Biochemist: How does a small binder grip a site where charged and polar groups, costly to strip of water, lie among greasy side chains? The target is mitochondrial ATP synthase subunit s from Romanomermis culicivorax.

Its sequence is MGPDRACAEWVIRCGGSIRWSRSDELSKEFKSICNKIPGKDYLTAIEATDACVNANGMKHLQNVGKLEYLKFDRCFELNNKALQYLSIAKDSLKQVEIYSCLFSDAGLLHLKDLRKLRILKMGDLPNAVNIDETIEELKSCLPNCDVTYKKYENTLTRPTWMEQIFGRKT

The starting minibinder is SNELIESLIEQLKAALAAGDFDEAAALLIRIFQEIRQADGSLYATYREARDLQEEYVRRSGKVVDVYNN

In silico complex, binder last:
């Protein structure tokens, strides 16, 4: 199987998308794995949107040595430990994007270990109650990383997805 | 295991059909606990459980916190 194909299979089984080193496009299809050659084809991107990836599954990043891009969007099974496990890929990750997830500030601070990271984009993180301070700490620890947080203008309440999934908070 | 989670999902469907929202809430908490013990590779099962959680919220008007303590 090889670690890149094993990781790709795990991501697709979780409902996510992957990109191979010799392709420009993300794929959700298992058939994209069948013709990949260990040592020649490398997993370079993971995009998990509405996927059930979790911290235990992050072990699949082991020996995936060319993973450059990772996006989590509405992945509610991820807890803070999943961000700690991203250090498995610290030597290759260049860009991480995190939107609409349940990480707290403490979890986000694990991203300071990704010393080669060039771009960190975040947004819509309701459990990061001190997000401005966390951003400043991350910028201080990662001086070569462009750290940004997307704030939704005119948003006066918690995002609608919180209400649809968890119900009203009252 | 996957078989346990599938059995719990069937019990959840039955509880929702009966309007037993206390039992449905307990089953939801347990189902997501079991899903979190795996590596996340149970997407079809996870998707179904999430859809049932949304149904629970719509029908009961209650909050069930399967992700926070």
């Amino acid at each position: 199987m090889g670690p890149d194909r094993a990781c790709a299979e795990w991501v697709i089984r979780c409902g996510g998308s992957i990109r191979w080193s010799r392709s420009d496009e993300l794929s959700k299809e298992f058939k994209s794995i069948c013709n990949k050659i260990p040592g020649k084809d490398y997993l370079t991107a993971i995009e998990a949107t509405d996927a059930c990836v979790n911290a235990n599954g992050m072990k699949h990043l082991q020996n995936v040595g060319k993973l450059e891009y990772l996006k989590f969007d509405r992945c509610f099974e991820l807890n803070n430990k999943a961000l700690q496990y991203l250090s498995i890929a610290k030597d290759s990750l260049k860009q991480v994007e995190i939107y609409s997830c349940l990480f707290s500030d403490a979890g986000l601070l694990h991203l300071k270990d990704l010393r080669k990271l060039r771009i960190l984009k975040m947004g819509d993180l309701p459990n990061a109650v001190n997000i401005d301070e966390t951003i400043e700490e991350l910028k201080s620890c990662l001086p070569n990383c462009d750290v940004t947080y997307k704030k939704y203008e005119n948003t006066l309440t918690r995002p609608t997805w919180m209400e649809q999934i968890f119900g009203r908070k009252t | 295991s996957n078989e346990l989670i599938e059995s719990l999902i069937e019990q959840l469907k039955a509880a929702l059909a009966a309007g037993d929202f206390d039992e449905a809430a307990a089953l939801l908490i347990r189902i997501f606990q079991e899903i979190r013990q795996a590596d996340g590779s149970l997407y079809a099962t996870y998707r179904e459980a999430r859809d049932l959680q949304e149904e629970y919220v719509r029908r009961s008007g209650k909050v069930v916190d399967v992700y926070n303590n």

Structural biologist: It has to cover the greasy surface while giving the polar groups partners. Every structure and outcome here comes from a prediction model, with nothing measured in a lab. Each step is compared with the baseline, the best design so far.

Biochemist: What does Ala38Gly/Arg50Glu do to the binder?

Structural biologist: It is computed to be strongly unfavorable, and no reliable pose emerges. Loop residue Ala38 has a backbone hydrogen bond with target Asn54, while Arg50 in helix 3 rests against target Phe76 and Ile165. Glycine may loosen the loop and glutamate may repel target Glu77, but their effects are inseparable.

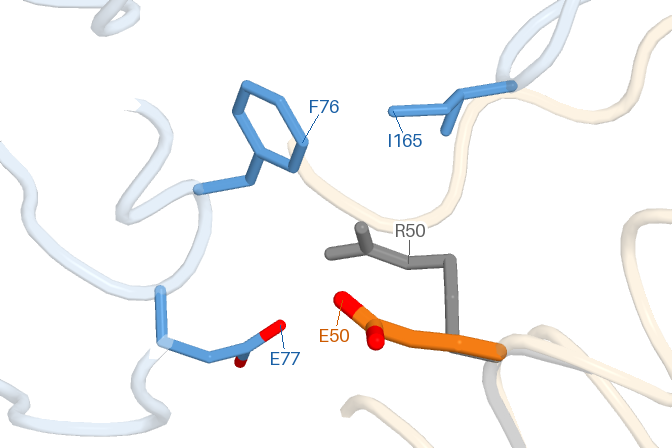
Arg50Glu overlaid on the baseline pose near target Phe76, Glu77 and Ile165, with the old side chain gray, the new orange and target residues blue. Each close-up shows one of several predicted models, with close polar atoms joined by dashes; only those that persist from model to model count as bonds in the text.

Biochemist: And Ala38Leu/Tyr46Leu?

Structural biologist: The calculation disfavors it, leaving the binder's placement uncertain. Tyr46 in helix 3 lies against target Cys52 and Glu77. Leucine may replace that flat ring poorly, or crowd the loop at position 38.

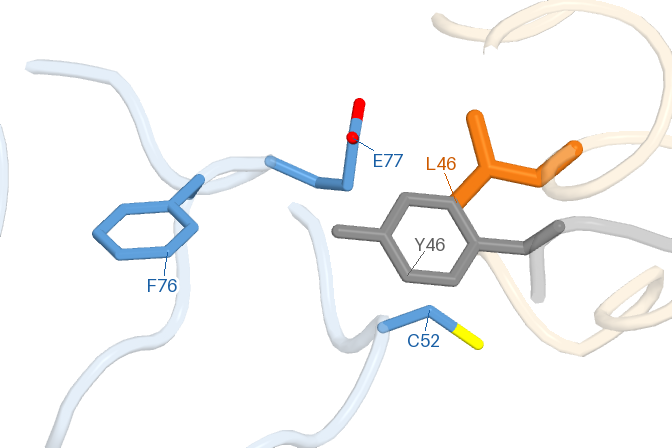
Tyr46Leu beside target Cys52, Phe76 and Glu77.

Biochemist: What about Asp39Tyr?

Structural biologist: That is strongly disfavored. The loop aspartate has a backbone hydrogen bond with target Trp10. A bulky ring might distort the loop, though there is no trustworthy pose to show it.

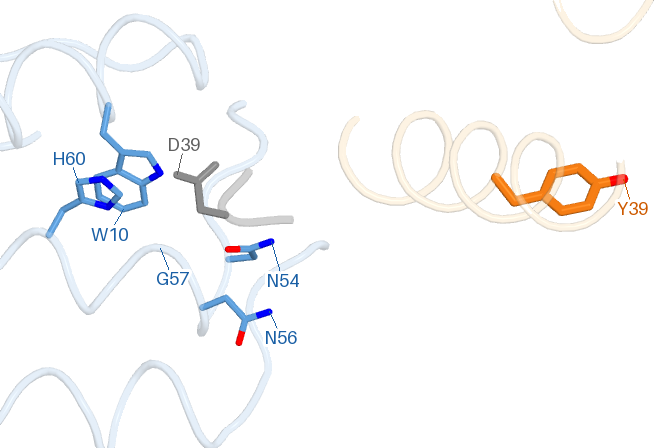
Asp39Tyr overlaid on the baseline pose near target Trp10, Asn54 and Asn56.

Biochemist: Suppose helix 3 takes Arg50Gln/Glu54Gln.

Structural biologist: The computed effect is neutral. Gln50 only grazes target Phe76, and position 54 still brushes target Gln164. Binder Tyr43 loses its backbone hydrogen bond to target Arg13. This baseline apparently manages without arginine's packing.

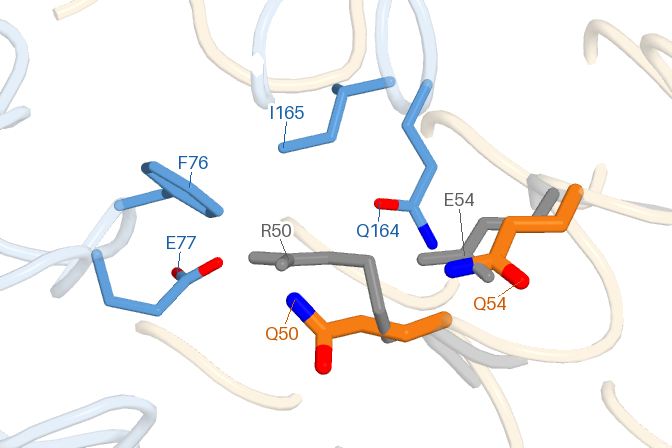
Arg50Gln/Glu54Gln with target Phe76, Glu77, Gln164 and Ile165.

Biochemist: And Val64Glu/Tyr67Phe, in the binder's tail?

Structural biologist: Also neutral. Position 64 has no stable contact either way. Residue 67 trades target Phe76, Glu77, Leu102 and Phe166 for Trp161 as the pose shifts. New contacts, including a salt bridge from binder Arg50 to target Glu77, may offset the lost hydroxyl's hydrogen bond.

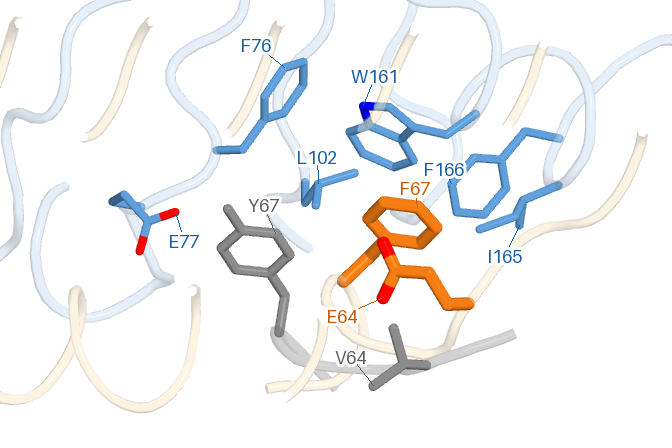
Val64Glu/Tyr67Phe with target Phe76, Glu77 and Trp161.

Biochemist: What does Glu54Gln do alone?

Structural biologist: The prediction is essentially unchanged. The faint contact with target Gln164 disappears, and binder Val63 settles against that residue. Binder Tyr43 again loses its backbone bond. The charge at 54 seems dispensable.

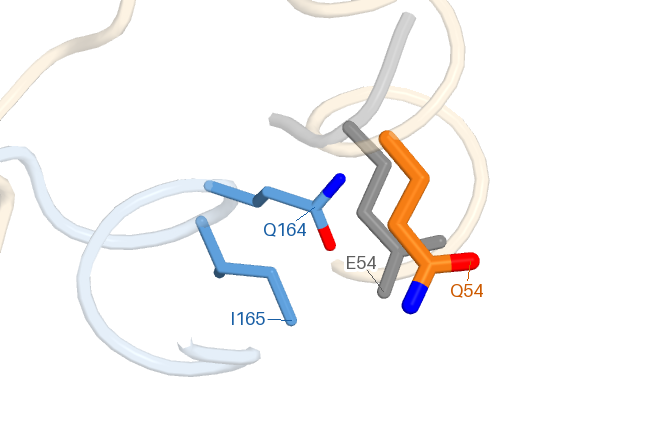
Glu54Gln near target Gln164 and Ile165.

Biochemist: How does Ser41Val/Gln53Tyr fare?

Structural biologist: It is computed to be strongly favorable and becomes the baseline. In helix 3, Gln53 hardly reaches target Ile165, whereas Tyr53 meets target Trp161. In the loop, valine touches target Arg13 more lightly than serine. Binder Phe32 and Ile35 now press on target Glu77, and Ile35 gains a backbone bond with target Asn54, although binder Asp39 and Tyr43 lose contacts with target Trp10 and Cys52, respectively. Aromatic packing could explain the gain, but neither mutation is tested alone.

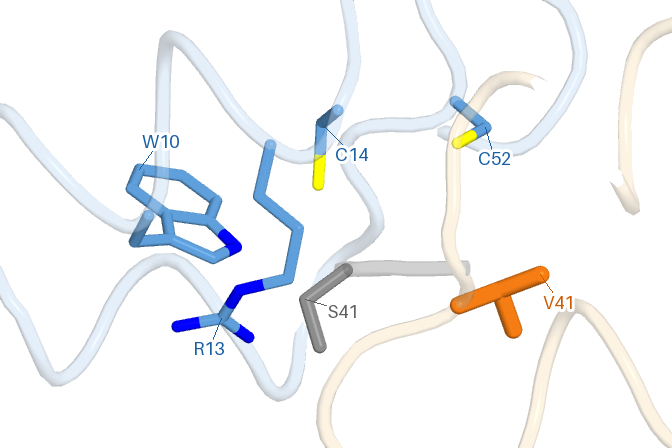
Ser41Val beside target Trp10, Arg13, Cys14 and Cys52.

Biochemist: From there, what about Tyr46Asn/Glu54Met?

Structural biologist: The pair is strongly disfavored, with no dependable pose. Baseline Tyr46 both touches and hydrogen-bonds to target Glu77, while Glu54 merely skims target Pro159 and Trp161. Losing the ring seems the likelier cause, though methionine may contribute.

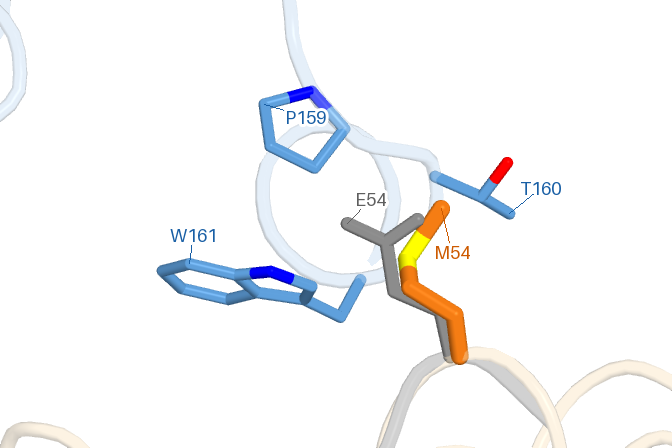
Glu54Met overlaid on the baseline pose near target Pro159, Thr160 and Trp161.

Biochemist: And Val63Leu?

Structural biologist: It is computed to be unfavorable. This tail valine nestles against target Gln164 and Ile165, while leucine only brushes target Arg168. Both are hydrophobic, so shape probably matters.

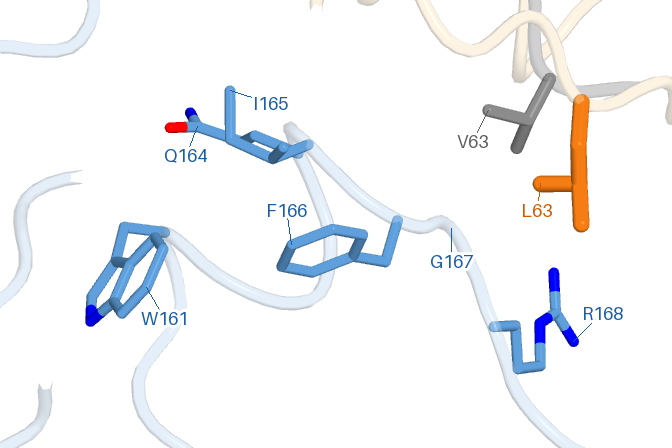
Val63Leu with target Gln164, Ile165 and Arg168.

Biochemist: What happens with Tyr67Phe by itself?

Structural biologist: It is disfavored by the calculation. The ring keeps target Phe76, Glu77 and Trp161 but loses Leu102 and the hydrogen bond to Glu77. Binder Phe32 also leaves that glutamate. The hydroxyl appears useful here; the earlier neutral result involves another baseline, a second mutation and a shifted pose.

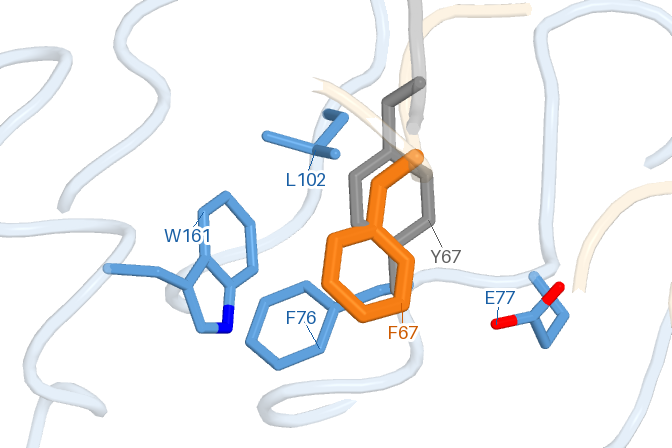
Tyr67Phe among target Phe76, Glu77, Leu102 and Trp161.

Biochemist: What about Gly40Trp, in the loop?

Structural biologist: The calculation favors it, and it joins the baseline. Glycine scarcely reaches target Arg13, but tryptophan lies against it, plausibly because a broad ring suits arginine's long, flat-ended side chain. Binder Ala38 gains a backbone bond with target Asn56, and binder Tyr43 regains target Cys52.

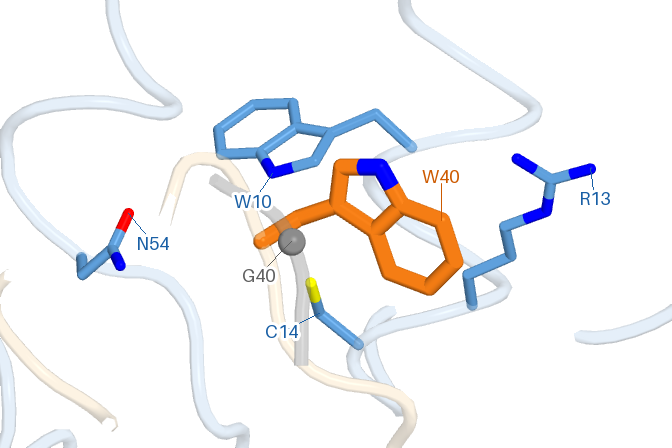
Gly40Trp beside target Trp10, Arg13, Cys14 and Asn54.

Biochemist: And Ile35Met/Tyr67Asp?

Structural biologist: That is computed to be strongly unfavorable. In helix 2, methionine keeps the backbone bond with target Asn54 but leaves target Glu77. Asp67 retains target Leu102, loses the aromatic contacts and puts negative charge beside Glu77, which also loses binder Phe32's packing and Tyr46's hydrogen bond. Repulsion and lost packing are plausible causes, with each mutation's share unknown.

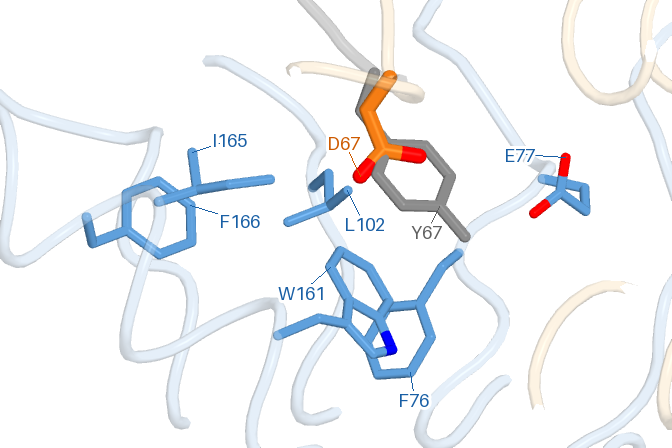
Tyr67Asp among target Phe76, Glu77, Leu102 and Trp161.

Biochemist: How about Arg36Lys, in helix 2?

Structural biologist: It is disfavored. Arginine lies along target Glu77 and forms a salt bridge, whereas lysine barely reaches it. Backbone bonds from binder Ile35 and Gln37 to target Asn54 and Asn56 vanish, and a new bridge from binder Arg47 to target Asp50 apparently cannot compensate. Arginine's reach and forked tip probably matter beyond its charge.

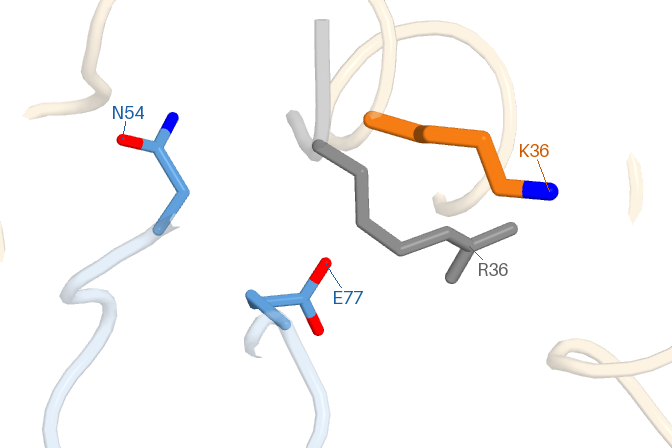
Arg36Lys near target Asn54 and Glu77.

Biochemist: What does Trp40Leu do?

Structural biologist: It is computed to be neutral, so tryptophan stays. Leucine contacts target Trp10 and Arg13, though binder Tyr43 loses target Cys52. Hydrophobic bulk may suffice without a ring.

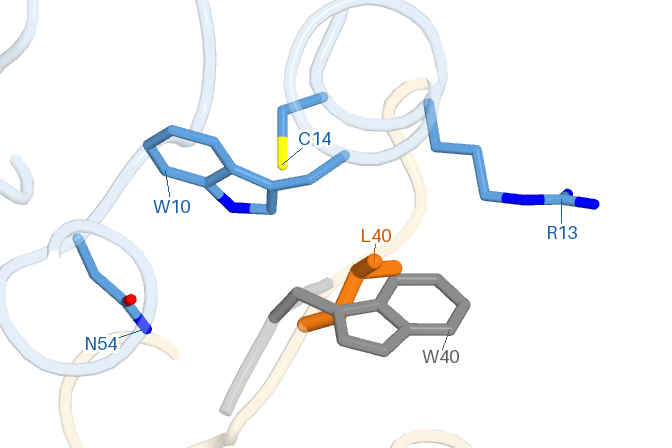
Trp40Leu beside target Trp10 and Arg13.

Biochemist: And Arg36Lys/Arg50Ala?

Structural biologist: The calculation strongly disfavors it. Both arginines lose salt bridges to target Glu77, and alanine also abandons target Trp161. The drop exceeds that of Arg36Lys alone, suggesting that Arg50 matters here, although glutamine is tolerated in the starting design, which lacks that residue's bridge.

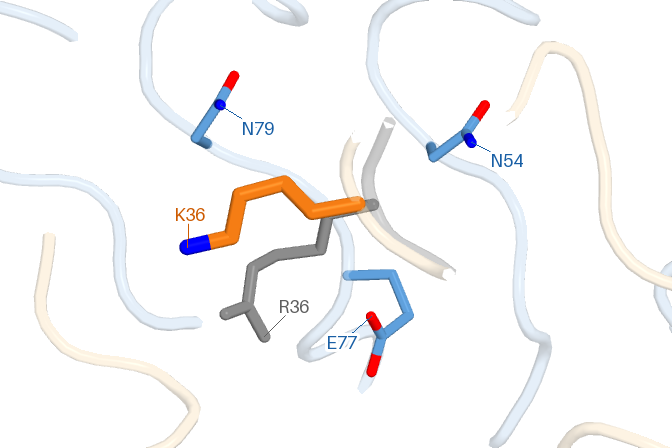
Arg36Lys near target Asn54, Glu77 and Asn79.

Biochemist: What about Phe32Lys, in helix 2?

Structural biologist: It is computed to be strongly unfavorable. Lysine replaces the ring's packing against target Glu77 with a salt bridge, but binder Arg36 loses its own bridge and packing there. The new charge seems to displace a better partner.

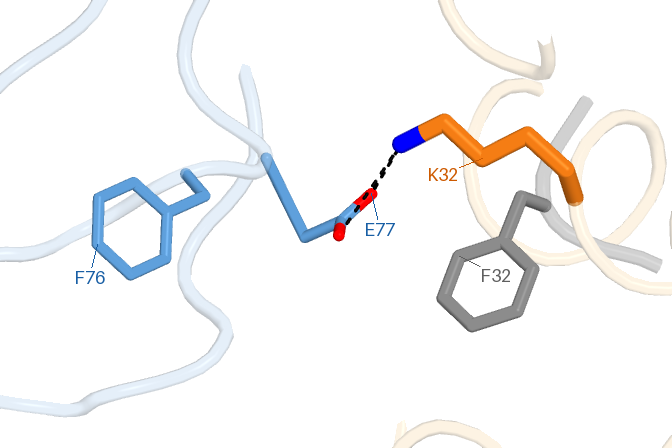
Phe32Lys beside target Phe76 and Glu77.

Biochemist: Which design comes out best overall?

Structural biologist: The one carrying Gly40Trp/Ser41Val/Gln53Tyr, which is strongly favored over the start and has a confidently predicted interface.

Its sequence is SNELIESLIEQLKAALAAGDFDEAAALLIRIFQEIRQADWVLYATYREARDLYEEYVRRSGKVVDVYNN

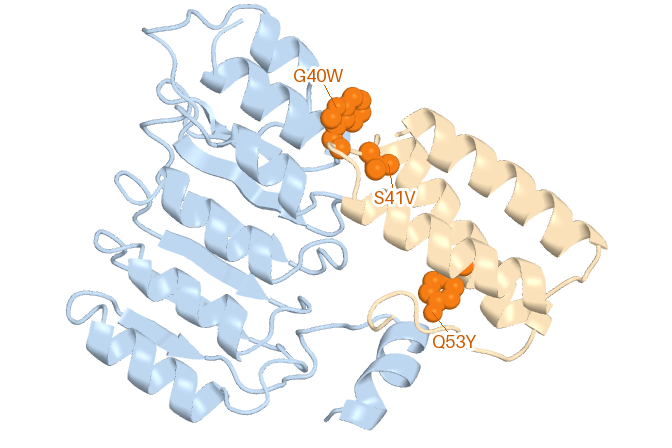
The final complex, with the target pale blue, the binder pale orange and side chains differing from the start as orange spheres.

Biochemist: So what does this target want from a binder?

Structural biologist: The predictions favor surrounding target Glu77 with arginines at binder positions 36 and 50, hydrogen-bonding tyrosines at 46 and 67, and hydrophobic packing from Phe32 and Ile35. They favor a bulky hydrophobe at 40 against target Arg13, compact valine at 63, and Val41 together with Tyr53, whose ring meets target Trp161. Backbone bonds with target Arg13, Asn54 and Asn56 complete the modelled interface.

They disfavor lysine at binder position 32 or 36, tyrosine at 39 and leucine at 63. With less certainty, because those mutations come in pairs, they also argue against replacing Ala38 or Tyr46, or placing acidic side chains beside target Glu77.